Student: Which surface of the target does this minibinder cover? The target is the CutC family protein (PF03932) from Aliivibrio fischeri, with this sequence: MSIQIEVCIDNLESLHNAITGGADRIELCSSLALGGLTPSFGFMKKAAEISPIPVYAMIRPRQGDFLYDNDDIAAMISDIQAAKLAGLQGVVFGVLKANGDIDMPLSARLMKIANDNDLGVTFHRAIDQCSNYKKAIENIAELGCERILTSGLAANAYDGINVLADMVKLANGRFDILAGAGVTAENAKEIIEKTGVKEVHLSGKSTRPSKMKLILDGVKMGAGDLDDFIVPVTDAKKIDAVKQRIK

The 69-residue starting design is: MTEDDLTPEERRAFERYLERARQNPGARINDLAREYAAEMVGGSTSLAVLKRGRRLARLLRRAIVRLRR

A model of the two together, with the target as the first chain:
């Protein structure tokens, strides 16, 4: 039973690095600094061309919560269809009600679109904001998702070990628990051994400097704490280190 | 993809894995699907073969989900 390593990325350089590092699946996002948003169609298409491993696109139309109105849902449906057209293998989404339950009617609607397009589905970390995760696990099994991405209702997977272990037991082989948030070479084996998860998720986050020869102060493209001349990238060595430690 | 799209070899293996799922209610669905795809891919590195394997895995997975409802 090999452990599956999913790497999340938001640029094509990181895609190459994740593949080189030994990832088994890609979660394709835009804007990882915001927790990951839906990637552009061109990015999806190019990722599908490059990747020898499955690529799942994040379907998340905006930052913030997972309470979506009719316009949001319409956008998400179109983006699922775009993921199919781009040649991807799956999508990632999560929809909640204000009370912290999974929005089952809306989730089933998105599942139908994904299934009709022969796409696999990961339910993402919205489950970490559910009021009753045991109910949520049964809801996920009913929806037919392949897996959930979760930190075990905690800030990171290591702190969520006890809940992750309970989720593995409750899922009972009907779908996989994908442990994410703060997974490293130093903690991955302990997380796996204590919980029984068969999948782990990380970005392998690092940075590289811009290749610009001229770097000037005072002009920023985004929020004030972002550095336009530092490129966030996946470090292939961090992915490989996890792979070696969980062998 | 539907079951009508299966080759005879793919169909024989599909039924074998579906019977394993029926006889072993605790077997992990995603493991069975991955094993089926790996058997049909047979070590090929062809992108077309790998992509078909993923579709085969998803088809079996959906059948097992229906079986266990």
């Amino acid at each position: 039973m090999s452990i599956q390593i999913e790497v999340c990325i938001d640029n094509l350089e990181s895609l190459h690095n994740a593949i080189t590092g030994g990832a088994d699946r890609i979660e394709l996002c835009s804007s990882l600094a915001l927790g990951g948003l839906t990637p552009s169609f061109g990015f999806m298409k190019k990722a599908a061309e490059i990747s020898p491993i499955p690529v799942y696109a994040m379907i998340r139309p905006r930052q913030g919560d997972f309470l979506y109105d009719n316009d949001d849902i319409a956008a998400m449906i179109s983006d699922i269809q775009a993921a199919k057209l781009a040649g991807l293998q799956g999508v990632v989404f999560g929809v909640l009600k204000a009370n912290g339950d999974i929005d089952m009617p809306l989730s089933a609607r998105l599942m139908k679109i994904a299934n009709d397009n022969d796409l696999g589905v990961t339910f993402h970390r919205a489950i970490d904001q559910c009021s009753n995760y045991k109910k949520a696990i049964e809801n996920i099994a009913e929806l037919g998702c392949e897996r959930i991405l979760t930190s075990g209702l905690a800030a990171n997977a290591y702190d969520g070990i006890n809940v992750l272990a309970d989720m593995v037991k409750l899922a009972n082989g009907r779908f996989d628990i994908l442990a994410g948030a703060g997974v490293t070479a130093e903690n991955a084996k302990e997380i796996i051994e204590k919980t029984g998860v068969k999948e782990v998720h990380l970005s392998g986050k690092s940075t590289r400097p811009s290749k610009m020869k001229l770097i000037l102060d005072g002009v920023k493209m985004g929020a004030g704490d972002l550095d336009d001349f530092i490129v966030p990238v996946t470090d292939a060595k961090k992915i490989d280190a996890v792979k070696q430690r969980i062998k | 993809m539907t079951e009508d799209d299966l080759t005879p070899e793919e169909r024989r293996a599909f039924e074998r894995y579906l019977e394993r799922a029926r006889q072993n209610p605790g077997a992990r669905i995603n493991d069975l699907a991955r094993e089926y795809a790996a058997e049909m891919v047979g070590g090929s590195t062809s992108l077309a073969v790998l992509k078909r394997g993923r579709r085969l895995a998803r088809l079996l997975r959906r059948a097992i989900v229906r079986l266990r409802r």

Tutor: It covers a patch made mostly of loops, with exposed backbone and several acidic side chains. Every structure and binding effect here is computed, not measured. Binder Arg28, in a loop, and Ile29 and Asn30, at the start of helix 2, lie around target Gly173 and Asp176. Arginines along binder helix 3 reach target Pro52, Asp118 and Glu146. Each variant is built on the best design so far, the incumbent, and compared with it.

Student: What does E35D+S46D do?

Tutor: It is predicted to leave binding about unchanged, so the starting design stays. Binder positions 35, in helix 2, and 46, in a loop, make no lasting contact before or after. Binder Arg62 trades its contacts with target Asn115 and Asp118 for a hydrogen bond to the Asn115 backbone.

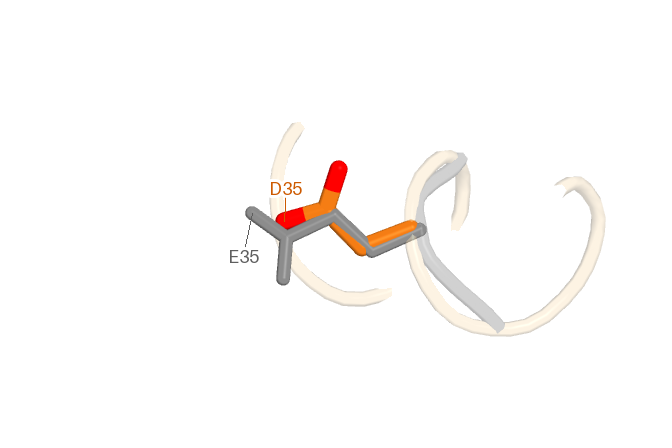
E35D, with the old side chain gray and the new one orange; target residues, blue in these close-ups, are too distant to appear here. Only one of the repeated predictions is pictured each time, with dashes for its possible hydrogen bonds; some don't hold up in repeat predictions, and the text doesn't count them.

Student: How about D4A+R34D+K51R+R55S?

Tutor: This variant slightly outperforms the start in silico and becomes the incumbent. In binder helix 3, Ser55 hydrogen-bonds to target Asp118, which the arginine only grazed. Binder positions 4 and 51 remain out of contact. Meanwhile, R34D in helix 2 gives up a salt bridge to target Glu199, and binder Arg54 lets go of target Pro52 and Pro54. The short serine may fit its spot better, but no single replacement can be credited.

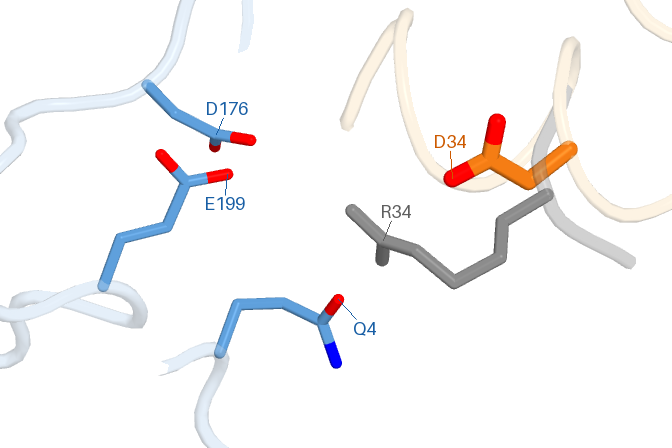
R34D with target Gln4, Asp176 and Glu199.

Student: What happens with A27Q+R28Y+R54L+R69H?

Tutor: It is predicted to bind worse and is dropped. Binder Tyr28 still rests against target Gly173 and Lys198 but, being uncharged, loses the salt bridge to Asp176. At the binder's tail, the shorter His69 loses the hydrogen bond to the backbone of target Glu142. Binder Gln27 holds nothing, while Leu54 adds contact with target Pro54. The lost polar interactions probably outweigh the gains.

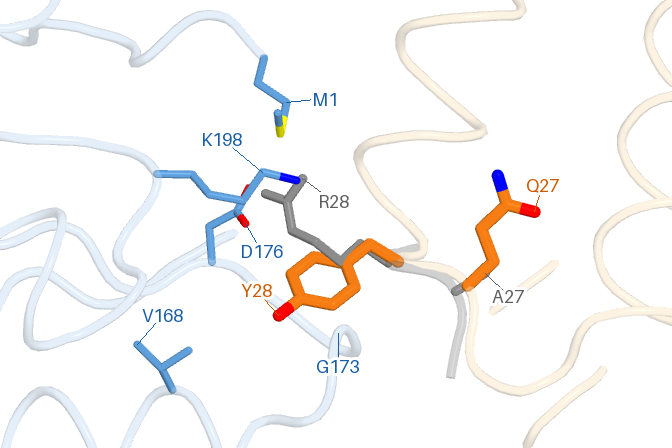
R28Y+A27Q with target Met1, Val168, Gly173, Asp176 and Lys198.

Student: And A27Q+I29E?

Tutor: That pair is computed to be strongly unfavorable, and the incumbent stays. Binder Ile29 normally forms a backbone-to-backbone hydrogen bond with target Gly173 and leans on Arg174. The variant cannot be placed reliably on the target, so its contacts are unknown. Glutamate might seem a natural partner for arginine, but this position may need nonpolar packing instead. A contribution from A27Q cannot be excluded.

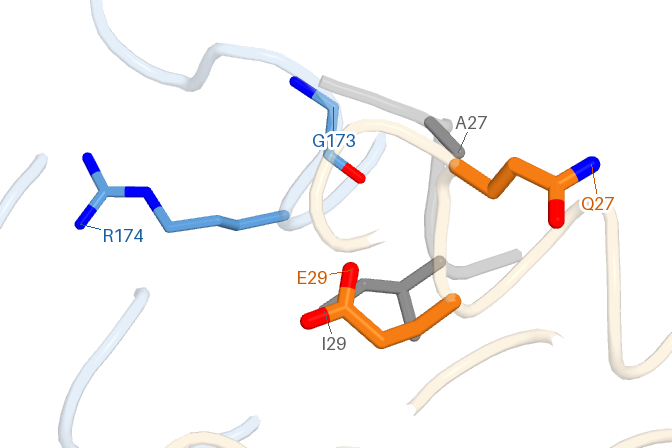
I29E+A27Q with target Gly173 and Arg174.

Student: What is the prediction for R28F+S55R?

Tutor: It underperforms in silico by a wide margin and is discarded. Like tyrosine, binder Phe28 keeps the packing against target Gly173 and Lys198 but loses the salt bridge to Asp176. The restored binder Arg55 pairs with target Asp118, yet also approaches the positive Lys84. Both the missing charge pair and this repulsion could contribute, and a new salt bridge from binder Asp31 to target Lys198 does not compensate.

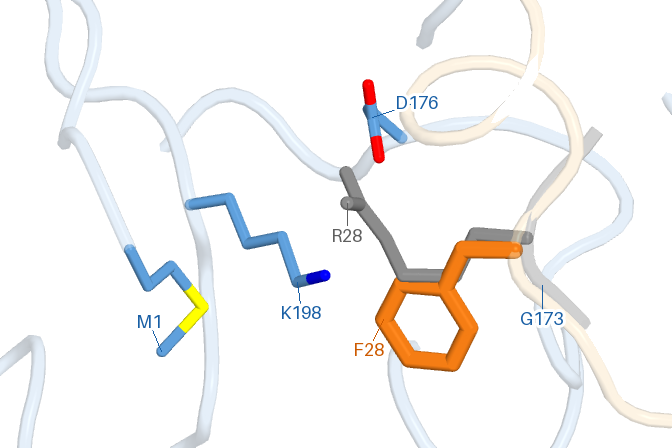
R28F with target Met1, Gly173, Asp176 and Lys198.

Student: How does A4D+P8D+T45P+V49I fare?

Tutor: It is computed to be roughly neutral and is not kept. These binder positions, in loops and helices 1 and 3, do not engage the target with either side chain. Elsewhere, binder Arg54 and Arg58 rearrange their contacts with little net effect.

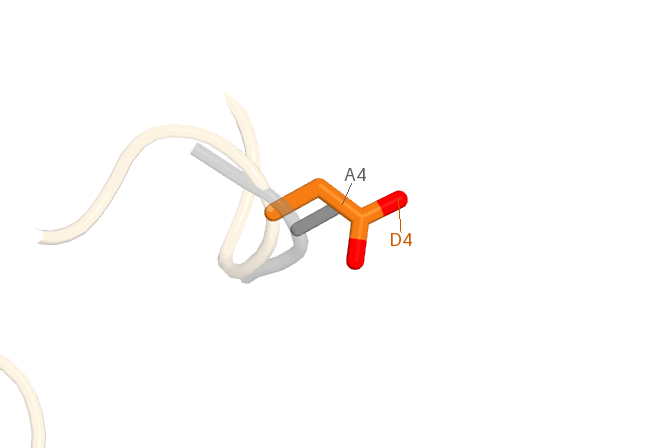
A4D, with no target residue near enough to show.

Student: What about R28K+S55I+R58K+R61H?

Tutor: It is predicted to impair binding severely, so the incumbent remains. No trustworthy complex emerges, leaving only the old contacts as clues. Binder Arg58 bonds to the backbone of target Gln89 and Asp118 and pairs with Glu146, while binder Arg61 bonds to the backbone of target Gly144, Cys145 and Arg174. Lysine keeps the charge but lacks arginine's broad, flat array of hydrogen-bond donors, and histidine is shorter and mostly neutral. That may explain the result, although the links from binder Arg28 to target Asp176 and from binder Ser55 to target Asp118 are also at stake.

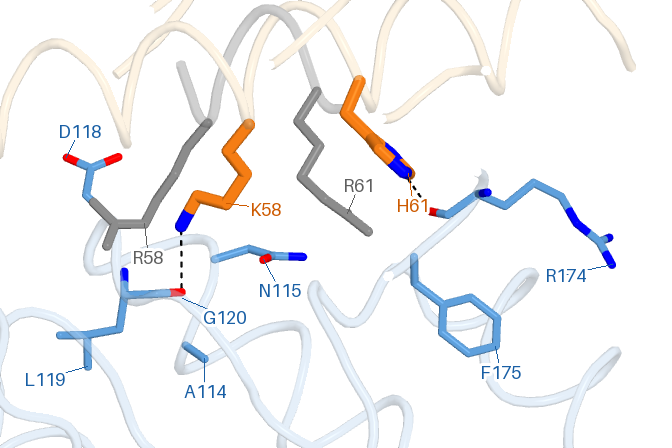
R58K+R61H with target Asn115, Asp118, Leu119, Gly120 and Arg174 among the residues shown.

Student: What comes of E9A+R54W?

Tutor: This variant is predicted to bind better and takes over as incumbent. In helix 3, binder Arg54 was resting only on target Gln89, whereas Trp54 spreads across Pro52, Ile53, Pro54 and Gln89. A broad aromatic ring suits such a proline-rich, largely nonpolar patch. Binder Arg51 also gains a hydrogen bond to the backbone of target Ala48, and binder Met1 and Arg58 gain interactions with target Asp118. Since binder Ala9 in helix 1 makes no contact, tryptophan is the likelier cause, though it is not tested alone.

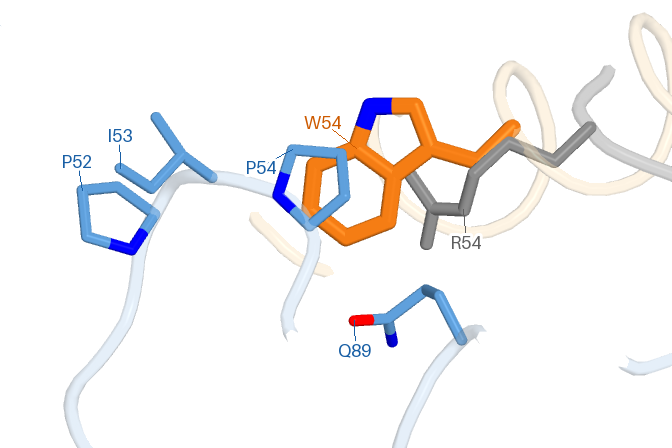
R54W with target Pro52, Ile53, Pro54 and Gln89.

Student: And E19A+A38E+S46D+A63V?

Tutor: Predicted binding hardly changes, and the incumbent stays. Binder Glu38, in helix 2, just brushes target Met1, and the other replacements stay clear of the target, as the original residues do.

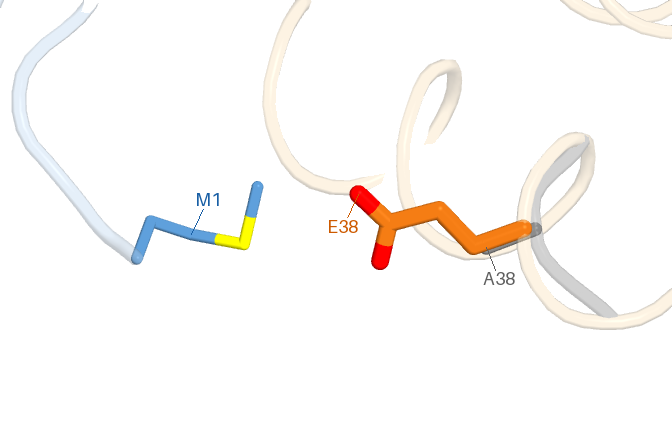
A38E with target Met1.

Student: What does E19A+A38E+T45P+V49A give?

Tutor: It performs about level with the incumbent in silico and is set aside. None of these positions holds the target before or after. Binder Arg51 picks up a hydrogen bond to the backbone of target Ser51, while binder Asn30 and Asp31 lose some packing.

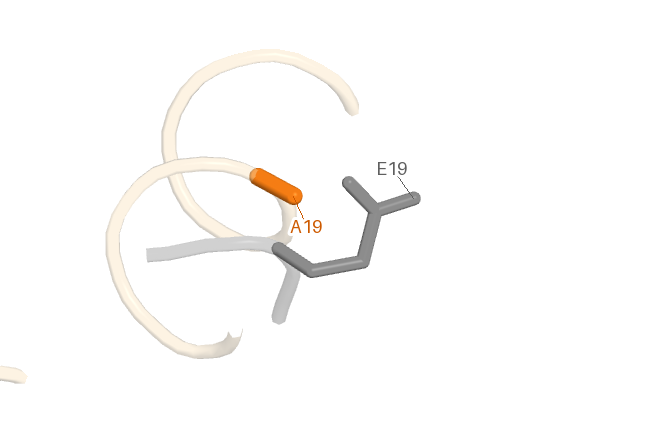
E19A, with no target residue within drawing distance.

Student: How about E15R+Y36F+A38E+S46D?

Tutor: It is predicted to bind about equally well, so nothing carries forward. All these binder residues lack a stable target contact, which may be why even a charge reversal in helix 1 is tolerated.

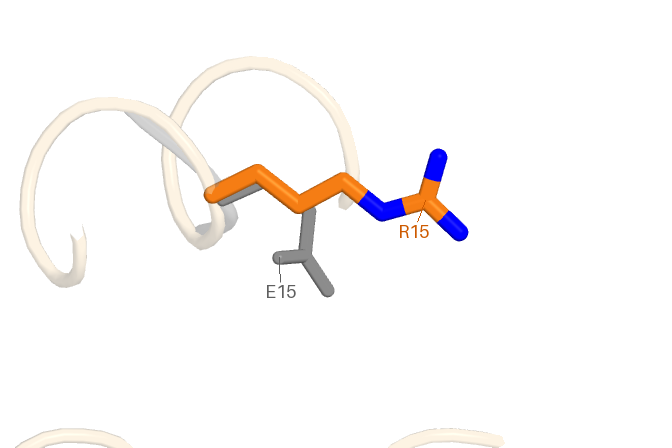
E15R, with no target residue close enough to appear.

Student: What happens with R51N+R58Y+R62L+R69N?

Tutor: This variant is predicted to bind far worse and is rejected. In the incumbent, binder Arg51 and Arg69 bond to the backbone of target Ala48 and Glu142, respectively, and binder Arg58 and Arg62 form salt bridges with target Asp118. The replacements remove positive charge and long-reaching donors along helix 3 and the tail, plausibly undoing that network. The new placement is too uncertain to show which loss matters most.

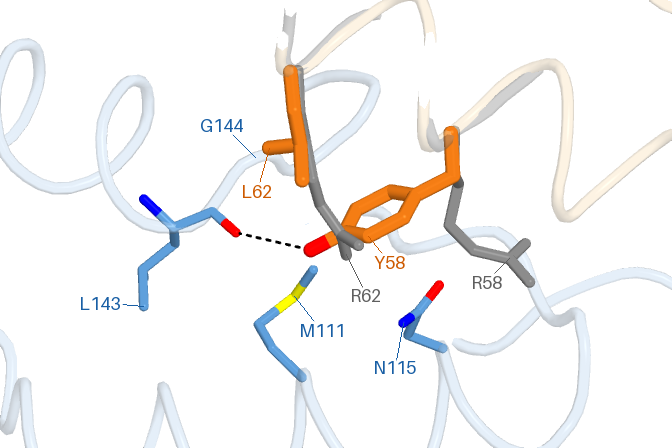
R58Y+R62L, with the old binder laid onto the new pose, beside target Met111, Asn115, Leu143 and Gly144.

Student: And R22L+Q23R+R28F+T45D?

Tutor: The combination is computed to be highly unfavorable and is not kept. Binder positions 22, 23 and 45 stay off the target. Binder Phe28 again keeps its packing without the salt bridge to target Asp176, and its neighbors Ile29 and Asn30 lose packing on target Arg174 and Asp176. Every variant with an aromatic residue at binder position 28 underperforms in silico, suggesting that packing cannot substitute for the charge pair, although other replacements always accompany it.

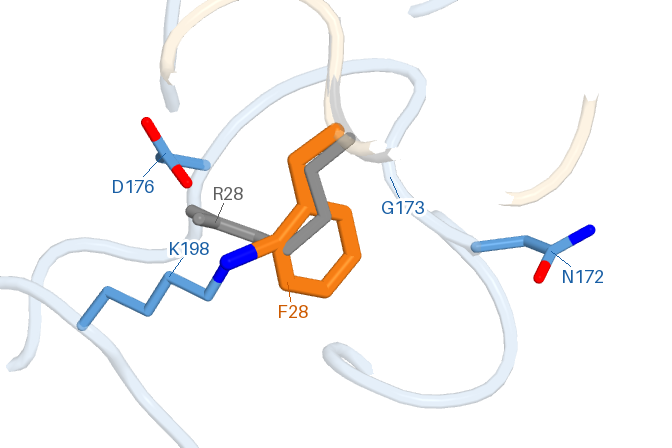
R28F with target Asn172, Gly173, Asp176 and Lys198.

Student: What is the outcome of L32I+E35D+Y36F+M40L?

Tutor: It is essentially neutral in silico, leaving the incumbent in place. These are conservative replacements at binder helix 2 positions outside the interface, and only Asp35 comes to skim target Met1.

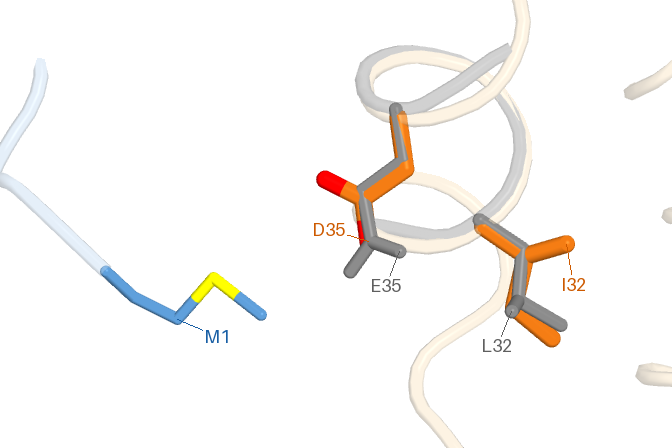
E35D+L32I with target Met1.

Student: How does Q23K+L47F do?

Tutor: It is predicted to bind about the same and is not adopted. Binder Lys23 makes no contact. In helix 3, binder Leu47 touches target Pro52, and the larger Phe47 extends to target Ile50 and Ser51 as well. However, binder Asp31 loses contact with target Met1, and binder Arg69 its bond to target Glu142. These changes may cancel; a wider contact need not improve the prediction.

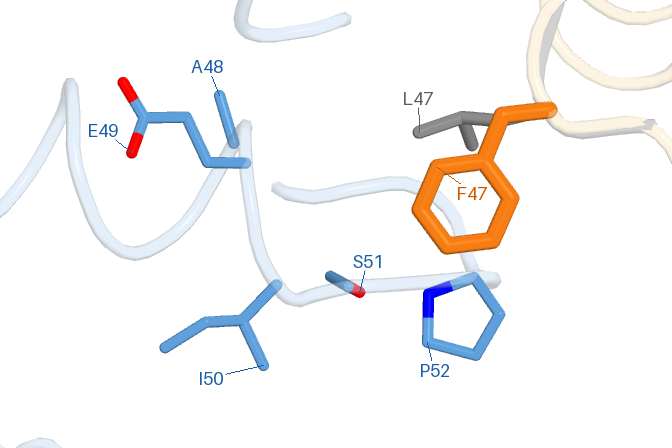
L47F with target Ala48, Glu49, Ile50, Ser51 and Pro52.

Student: What about E3V+E35D+S46D+L50R?

Tutor: It is predicted to improve binding slightly and becomes the incumbent. In helix 3, binder Leu50 scarcely reached target Pro52, whereas Arg50 donates a hydrogen bond to its backbone. Binder Arg51 adds one to the backbone of target Ser51, while binder Met1 and Asp31 lose their contacts. The other replaced positions do not engage the target, and E35D+S46D is about neutral in the starting design, so L50R is a plausible but unproven source of the gain.

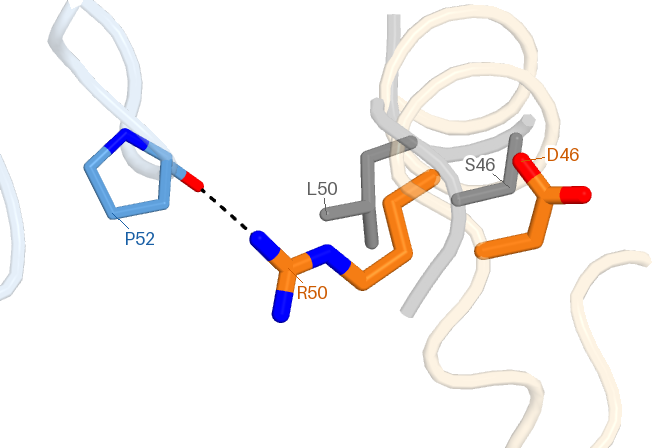
L50R+S46D with target Pro52.

Student: And I29K+D31M+W54I+V65L?

Tutor: That variant greatly underperforms in silico and is dropped. It has no dependable bound arrangement to inspect. I29K puts a positive charge where the binder lay against target Arg174, and W54I removes the ring covering target Pro52 through Pro54. Either could be costly. Binder Asp31 and Val65 have only glancing contacts in the incumbent, making their replacement a less obvious cause.

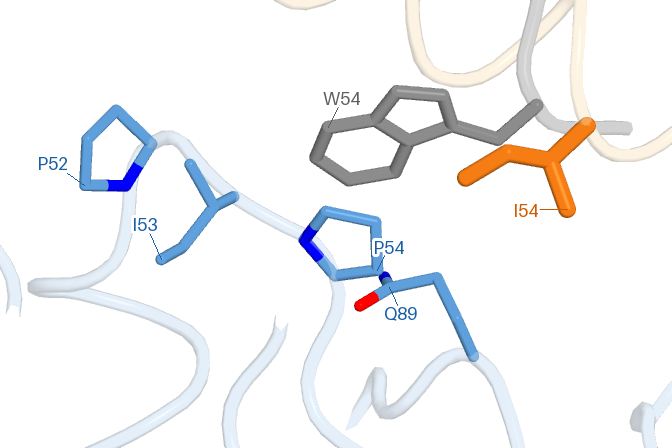
W54I with target Pro52, Ile53, Pro54 and Gln89.

Student: Which design is best overall?

Tutor: The one carrying E3V+D4A+E9A+R34D+E35D+S46D+L50R+K51R+R54W+R55S. It is predicted to bind far better than the start, with a confidently modelled interface. Its sequence is: MTVADLTPAERRAFERYLERARQNPGARINDLADDYAAEMVGGSTDLAVRRRGWSLARLLRRAIVRLRR

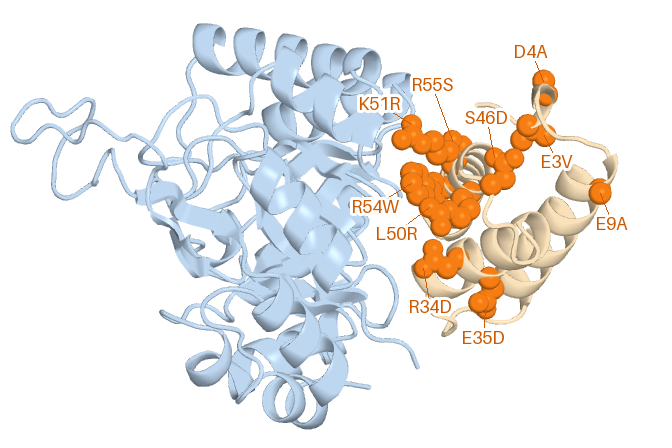
The whole final complex, with the target pale blue, the binder pale orange and side chains that differ from the start as orange spheres.

Student: So what does this target want from a binder?

Tutor: The predictions favor arginines that reach its acidic side chains and exposed backbone, together with well-placed nonpolar packing. Around the start of binder helix 2, that means Arg28 pairing with target Asp176, a nonpolar Ile29 against target Arg174, and Asn30, never replaced here, hydrogen-bonding to target Glu146 and Asp176.

Along binder helix 3, they favor a large aromatic, Trp54, over target Pro52 through Pro54, with Leu47 packing nearby and Arg50 and Arg51 bonding to the adjacent target backbone. Further along, binder Arg58 and Arg62 pair with target Asp118, while binder Arg61 and Arg69 bond to backbone around target Gly144 and Glu142.

They disfavor variants with an aromatic at binder position 28, either charge at 29, or several interface arginines replaced at once, though all of this is inferred from combined replacements. Changes confined to positions away from the interface make little predicted difference.